The site on the tetratricopeptide repeat protein 36 homolog of Nematostella vectensis poses a problem of mixed chemistry. Nonpolar side chains lie across several helices, with charged and polar groups among them, so a binder has to cover greasy surface without burying polar atoms unpaired.

Target sequence: MAASVKDRAVLDAIFNPLLPLGDCPQEIIEEELPIENTNEDDVKRAKEYEIQGVEKAEAGDFVGALDCFNKAIDVAPLRASGYNNRAQLSRLRGDNQSAMEDLNKAIELSHEHGAAAAQAYTQRGLLHRLEGNDEAASEDFQHGATLGNAFAKAMTVQLNPYAAMCNKMLAEAIGKLSGHA

Starting minibinder, 79 residues: SKLTEEEKEEIYEEIEELLERMEELNKQIPEDDRRLRAAKEAGDAAETPPASWRLINTQFEWARVYTRKEQLVRMLANN

A model of the two together, with the target as the first chain:
């Protein structure tokens, strides 16, 4: 089954290499924090559902992807990663309120630390940016950047006028050193 | 090991191209933002998702370009 243009846009957003999706061994900075009151078998099953959900979203099966993310949350309701995945799908489907609720839950469950929190802050910053609330977006991107999210780090620079001035100063310095003025 | 002068020159040239690209994207982002806001204010359900996607993609491209620029700056600083 071929995906529609809108479905391809959702797939592209889900699998952008700069946004975290699911569990974080592909992000570079922090080990996953232990999940209080969740046993290792439930974490393993939740990770399996999360992987299946991503695969179904890649194949254009958004109903199946949502079901997988719901199952991941049911199996490990204190695991922040499932809420991050569901929030990303909700945002791509235009349901920003549901996405916001899940991201707030992910931040709470991760205790504001680790890869899942970095992803949740970054996604919430993006929601604020899409709503035009650049102050709240910048604050969330700053938290995501501190926790190691590369997209959030770039966004703190993009949204900061002093950083733009620093980039111009760098270009001038590079020109002087290289002789490329 | 240590970069040659030719390698440094190539890195400087790439950094300059990346900074120019970032400047272009910095001009595009406000336009994408304005189109998204206009679509939302008009209640245009058909345009709002593409406009949101356009803004997101431009910001992702900016982030990718910035990240590559930072890598090159670090290479020069380590030599």
């Amino acid at each position: 089954m071929a995906a529609s243009v809108k479905d391809r846009a959702v797939l592209d957003a889900i699998f952008n290499p700069l946004l975290p999706l699911g569990d974080c061994p592909q992000e570079i900075i922090e080990e996953e924090l232990p999940i209080e009151n969740t046993n290792e078998d439930d974490v393993k099953r939740a990770k399996e559902y999360e992987i299946q959900g991503v695969e179904k979203a890649e194949a254009g099966d958004f109903v199946g992807a949502l079901d997988c993310f719901n199952k991941a949350i049911d199996v490990a309701p204190l695991r922040a990663s499932g809420y991050n995945n569901r929030a990303q799908l909700s945002r791509l489907r235009g349901d920003n309120q549901s996405a916001m609720e899940d991201l707030n839950k992910a931040i709470e469950l991760s205790h504001e630390h680790g890869a899942a929190a970095a992803q949740a802050y970054t996604q919430r910053g993006l929601l604020h940016r899409l709503e035009g609330n650049d102050e709240a977006a910048s604050e969330d991107f700053q938290h995501g950047a501190t926790l190691g999210n590369a997209f959030a780090k770039a966004m703190t620079v993009q949204l900061n006028p002093y950083a733009a001035m620093c980039n111009k100063m760098l270009a001038e310095a590079i020109g002087k050193l290289s002789g490329h003025a | 090991s240590k970069l040659t002068e030719e390698e440094k020159e190539e890195i400087y040239e790439e950094i300059e191209e990346l900074l120019e690209r970032m400047e272009e994207l910095n001009k595009q982002i406000p336009e994408d933002d304005r189109r998204l806001r206009a679509a939302k204010e008009a209640g245009d359900a058909a345009e709002t998702p593409p406009a949101s996607w356009r803004l997101i993609n431009t910001q992702f491209e900016w982030a990718r370009v910035y990240t590559r620029k930072e890598q090159l700056v670090r290479m020069l600083a380590n030599n």

Every structure here is predicted, and each effect reflects a model's assessment of the interface, with nothing measured. Each candidate is compared with the reference, the best design so far. Replacements are always in the binder, and the residues they contact belong to the target.

## Candidate 1: E16L

Glu16, on the binder's first helix, only grazes target Ile174, Gly175, Ser178 and His180. Leucine is predicted to be beneficial, and this candidate becomes the reference. Leu16 packs against Ala171 and Ile174, a nonpolar patch that probably suits it better than a carboxylate, which is costly to remove from water.

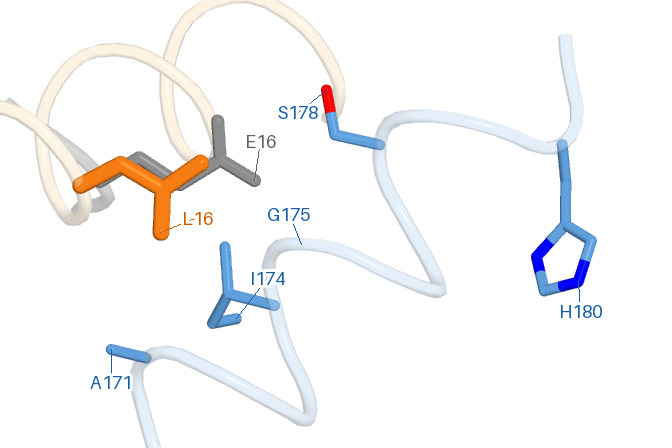
E16L beside Ala171, Ile174, Gly175, Ser178 and His180, with the old side chain gray, the new one orange and target residues blue. The close-ups each come from a single predicted structure, whose polar contacts are dashed; a bond that most other predictions lack is treated as absent in the text.

## Candidate 2: K40H

Lys40, on the first helix, hydrogen-bonds to the backbone of target Leu130. With histidine the design is far less likely to bind, by the model, and the reference stands. No reliable pose emerges, but histidine may be too short to preserve that bond.

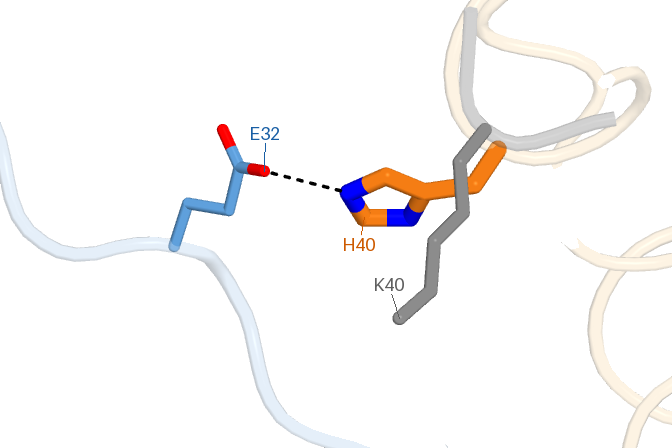
K40H with target Glu32, the previous binder overlaid on the new pose.

## Candidate 3: I29Q, Y66V, T67L

Ile29 rests on target Gln158. On the second helix, Tyr66 covers Ala154 and Val157, while Thr67 brushes Leu21. The predicted effect is strongly negative, and nothing is kept. The model cannot place this binder with confidence. Lost packing at position 29 or 66 is plausible, but no single replacement can be blamed.

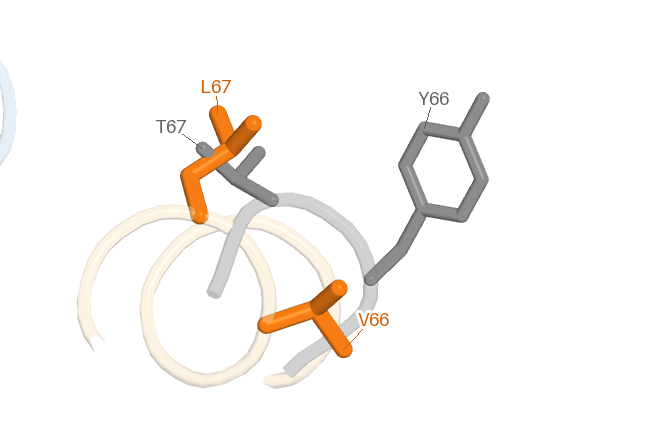
Y66V and T67L, with the previous binder overlaid on the new pose.

## Candidate 4: P50R, W62Y, Y66H

Pro50 has no steady partner; Trp62 and Tyr66 share target Ala154 and Val157, and Trp62 also reaches Gln158. The combination is predicted to be deleterious and is dropped. In an altered pose, Arg50 meets Val54, Tyr62 meets Leu19 and Phe151, and His66 hydrogen-bonds to Arg129. Both new rings also bond to Gln158. These contacts may not repay the loss of aromatic cover over Ala154 and Val157.

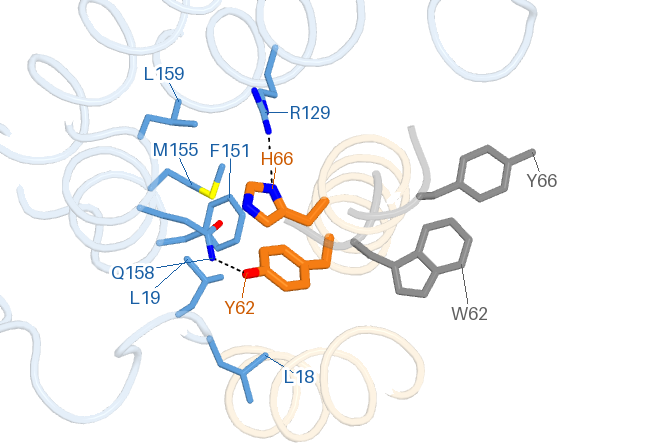
W62Y and Y66H near target Leu19, Arg129, Phe151 and Gln158, the previous binder overlaid on the new pose.

## Candidate 5: L16N, E23Q, Q59F

Leu16 sits on target Ala171 and Ile174, Gln59 lies against Met155, and Glu23 has no lasting contact. Together the replacements are predicted to be neutral, so the reference stays. Asn16 barely reaches its patch, whereas Phe59 spreads over Leu126, Arg129, Phe151 and Met155. A gain at one position may offset a loss at the other.

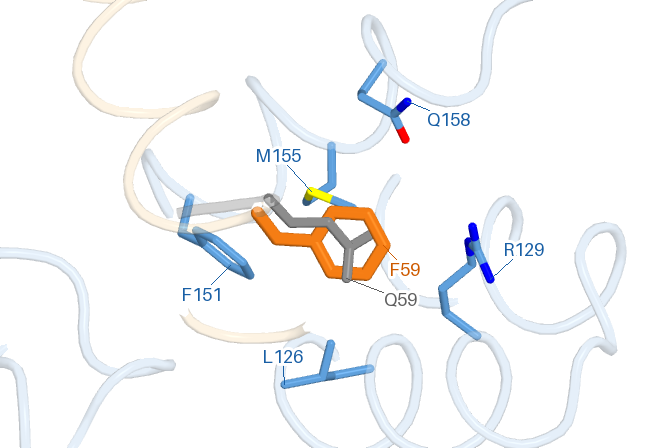
Q59F among target Leu126, Arg129, Phe151 and Met155.

## Candidate 6: W53D

Trp53, on the second helix, leans on target Leu92. The predicted effect of aspartate is slightly positive, and it is carried forward. Asp53 finds no steady partner, so the contacts do not explain the gain.

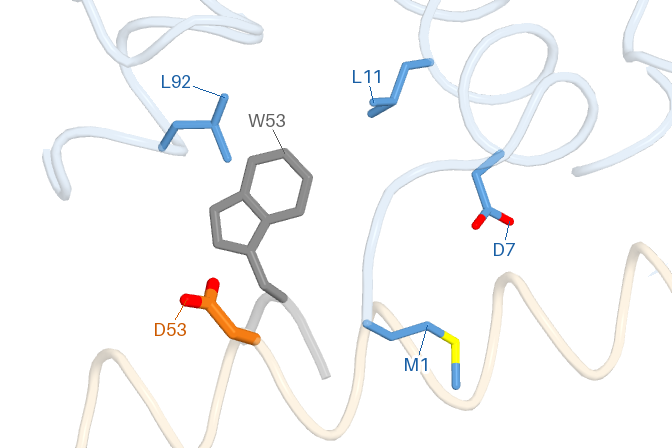
W53D with target Met1, Asp7, Leu11 and Leu92.

## Candidate 7: Q59L, A77K

Gln59 contacts target Met155, while Ala77 has no regular partner. By the model, this candidate is more likely to bind, and both replacements enter the reference. Leu59 keeps the methionine contact and binder Leu55 gains Leu130, although binder Asn26 loses a hydrogen bond to Gln158. A better nonpolar match to Met155 is a reasonable explanation, but Lys77, despite lacking stable contacts, may contribute.

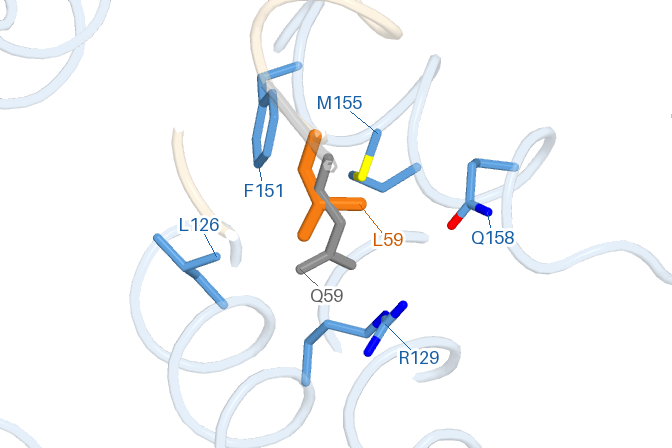
Q59L beside target Leu126, Phe151, Met155 and Gln158.

## Candidate 8: M22Y, R68H

Met22 skims target Asn167, and Arg68 touches nothing consistently. The predicted effect is negligible, and neither replacement is kept. Tyr22 hydrogen-bonds to Asn167, and His68 makes a backbone hydrogen bond with Asp23. Such bonds may do little more than replace those made with water.

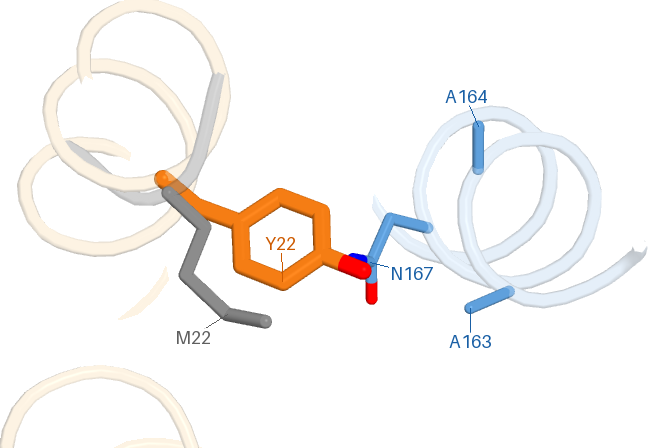
M22Y near target Ala163, Ala164 and Asn167.

## Candidate 9: Y66F

Tyr66 lies over target Ala154 and Val157. Removing its hydroxyl is predicted to be neutral, and tyrosine stays. Phe66 covers the same pair, suggesting that the ring does the useful work.

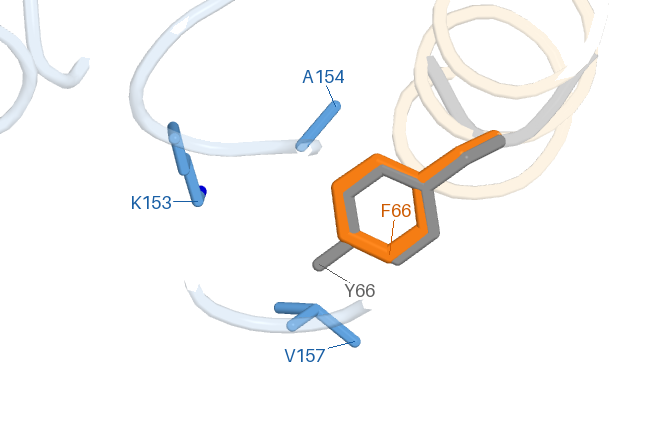
Y66F against target Lys153, Ala154 and Val157.

## Candidate 10: M22S, L55Y

Met22 lightly touches target Asn167, and Leu55 rests against Leu130. The model finds this candidate about as likely to bind, leaving the reference unchanged. Ser22 remains marginal. Tyr55 keeps Leu130 and hydrogen-bonds to Arg129, but binder Asp33 loses its salt bridge to that arginine, perhaps an even trade.

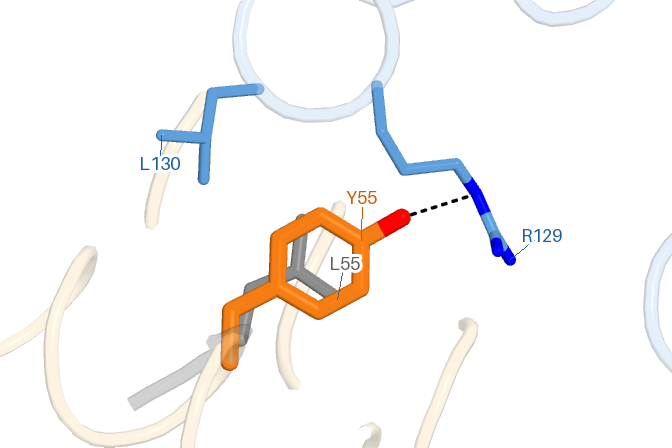
L55Y beside target Arg129 and Leu130.

## Candidate 11: K69Q

In the reference, Lys69 makes only glancing contact with target Asn167 and Leu170. Glutamine is predicted to be neutral and is not adopted. It settles against Leu170, but neither that contact nor the lysine's charge appears decisive.

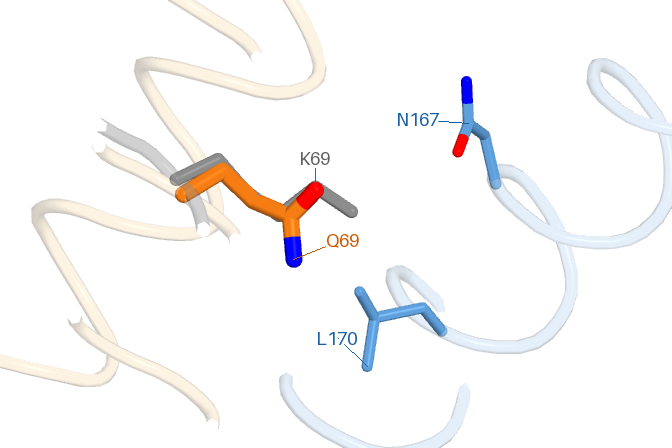
K69Q near target Asn167 and Leu170.

## Candidate 12: I56E, L59W

Ile56 touches target Leu130, and Leu59 touches Met155. The pair has little predicted effect, and the reference holds. Glu56 forms salt bridges with Arg8 and Arg91, while Trp59 spans Leu126, Arg129, Leu130 and Met155. Costs probably cancel these gains: Glu56 approaches target Asp12, binder Asp33 loses its salt bridge, and binder Leu36 and Leu55 leave Leu130.

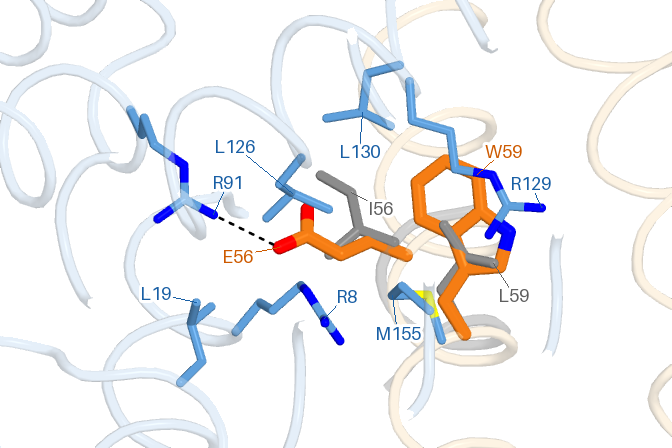
I56E and L59W among target Arg8, Arg91, Leu126, Arg129, Leu130 and Met155.

## Candidate 13: F60Y

Phe60 nestles among target Val10, Ile14, Leu126 and Phe151. Tyrosine leaves the modelled likelihood of binding about the same and is not retained. Of those partners, Tyr60 keeps only Phe151. New contacts elsewhere, from binder Glu70 to Phe15 and binder Leu76 to Arg8 and Leu11, may compensate.

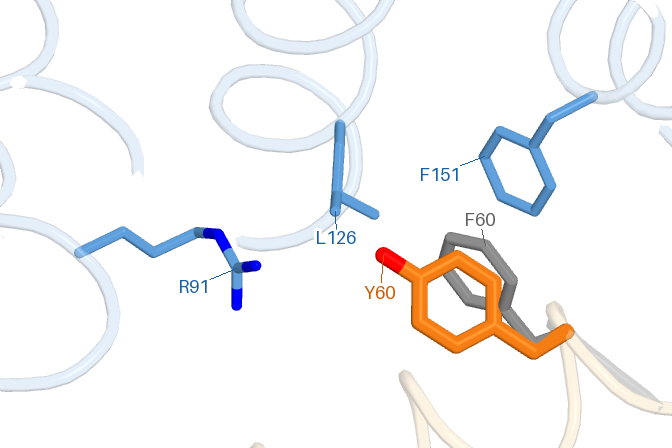
F60Y with target Arg91, Leu126 and Phe151, the previous binder overlaid on the new pose.

## Candidate 14: Y12R, F60E, Q71R

Tyr12 lies along target Ile174, Leu177 and Ser178, Phe60 occupies the same nonpolar cluster as before, and Gln71 lacks a steady partner. The set is predicted to be neutral and is left aside. Arg12 retains Ile174 and Leu177, probably through its aliphatic stem. Glu60 meets Leu18, and Arg71 grazes Leu11 and Ile14. The contacts leave unclear why losing the phenyl ring is tolerated.

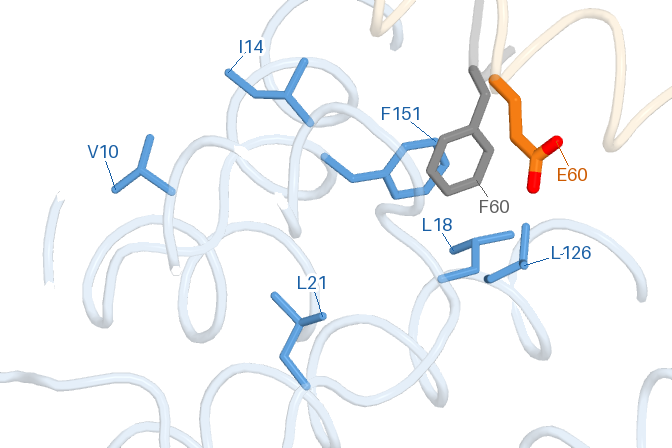
F60E among target Val10, Ile14, Leu18, Leu126 and Phe151.

## Candidate 15: A38E, W62Y, V73I

Trp62 covers target Ala154, Val157 and Gln158, Val73 just reaches Leu170, and Ala38 has no stable contact. The predicted effect is slightly positive, and all three replacements join the reference. Tyr62 keeps Ala154 and Gln158, while Glu38 and Ile73 add no partners, so the source of the gain is unclear. Tyrosine's acceptability here suggests that candidate 4 suffered from its other replacements or their combination.

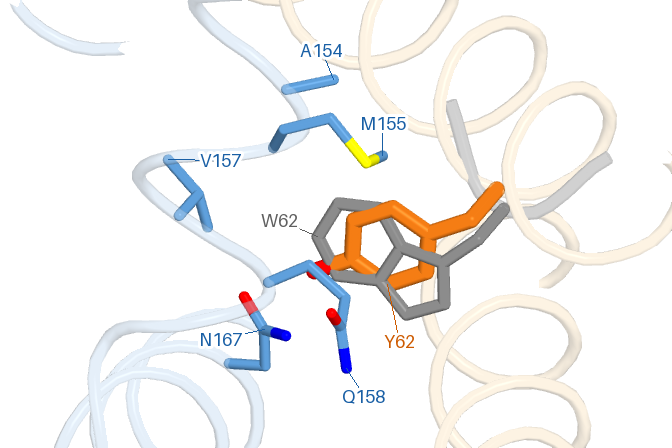
W62Y beside target Ala154, Val157 and Gln158.

## Candidate 16: Y12R, F60Q

Tyr12 contacts target Ile174, Leu177 and Ser178, while Phe60 now sits among Ala13, Ile14, Leu21 and Phe151. These replacements are predicted to be neutral and are not kept. Arg12 preserves the tyrosine's partners, and Gln60 rests on Pro17 and hydrogen-bonds to its backbone. Position 60 seems able to find alternative partners as its chemistry changes.

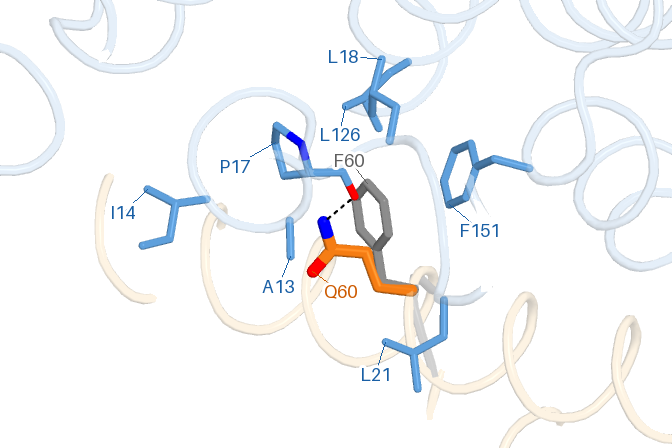
F60Q near target Ala13, Ile14, Pro17, Leu21 and Phe151.

## The resulting design

Candidate 15 is the best overall, carrying E16L, A38E, W53D, Q59L, W62Y, V73I and A77K. By the model, it is far more likely to bind than the start, and its interface is predicted with confidence.

Final sequence: SKLTEEEKEEIYEEILELLERMEELNKQIPEDDRRLREAKEAGDAAETPPASDRLINTLFEYARVYTRKEQLIRMLKNN

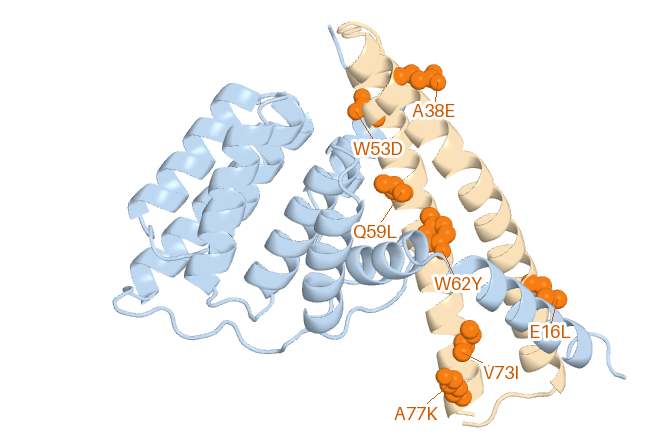
The final complex, with the target pale blue, the binder pale orange and side chains that differ from the start as orange spheres.

The predictions favor a largely nonpolar interface with a few polar anchors. On the binder's first helix, Tyr12, Leu16 and Leu19 cover the target surface around Ala171 and Ile174, with leucine preferred to glutamate at 16. Binder Leu36, Leu55 and Ile56 gather around target Leu130, Lys40 bonds to its backbone, and Asp33 pairs with target Arg129. On the second helix, the favored design puts leucine at 59 against target Met155 and aromatic rings at 62 and 66 over Ala154 and its neighbors. Either tyrosine or phenylalanine serves at 66.

Binder positions 12, 22, 60 and 69 appear tolerant, and added hydrogen bonds or salt bridges bring no dependable predicted gain. The model argues most strongly against histidine at 40 and against combinations that give up the six-membered ring at 66 while also altering Ile29 or Trp62.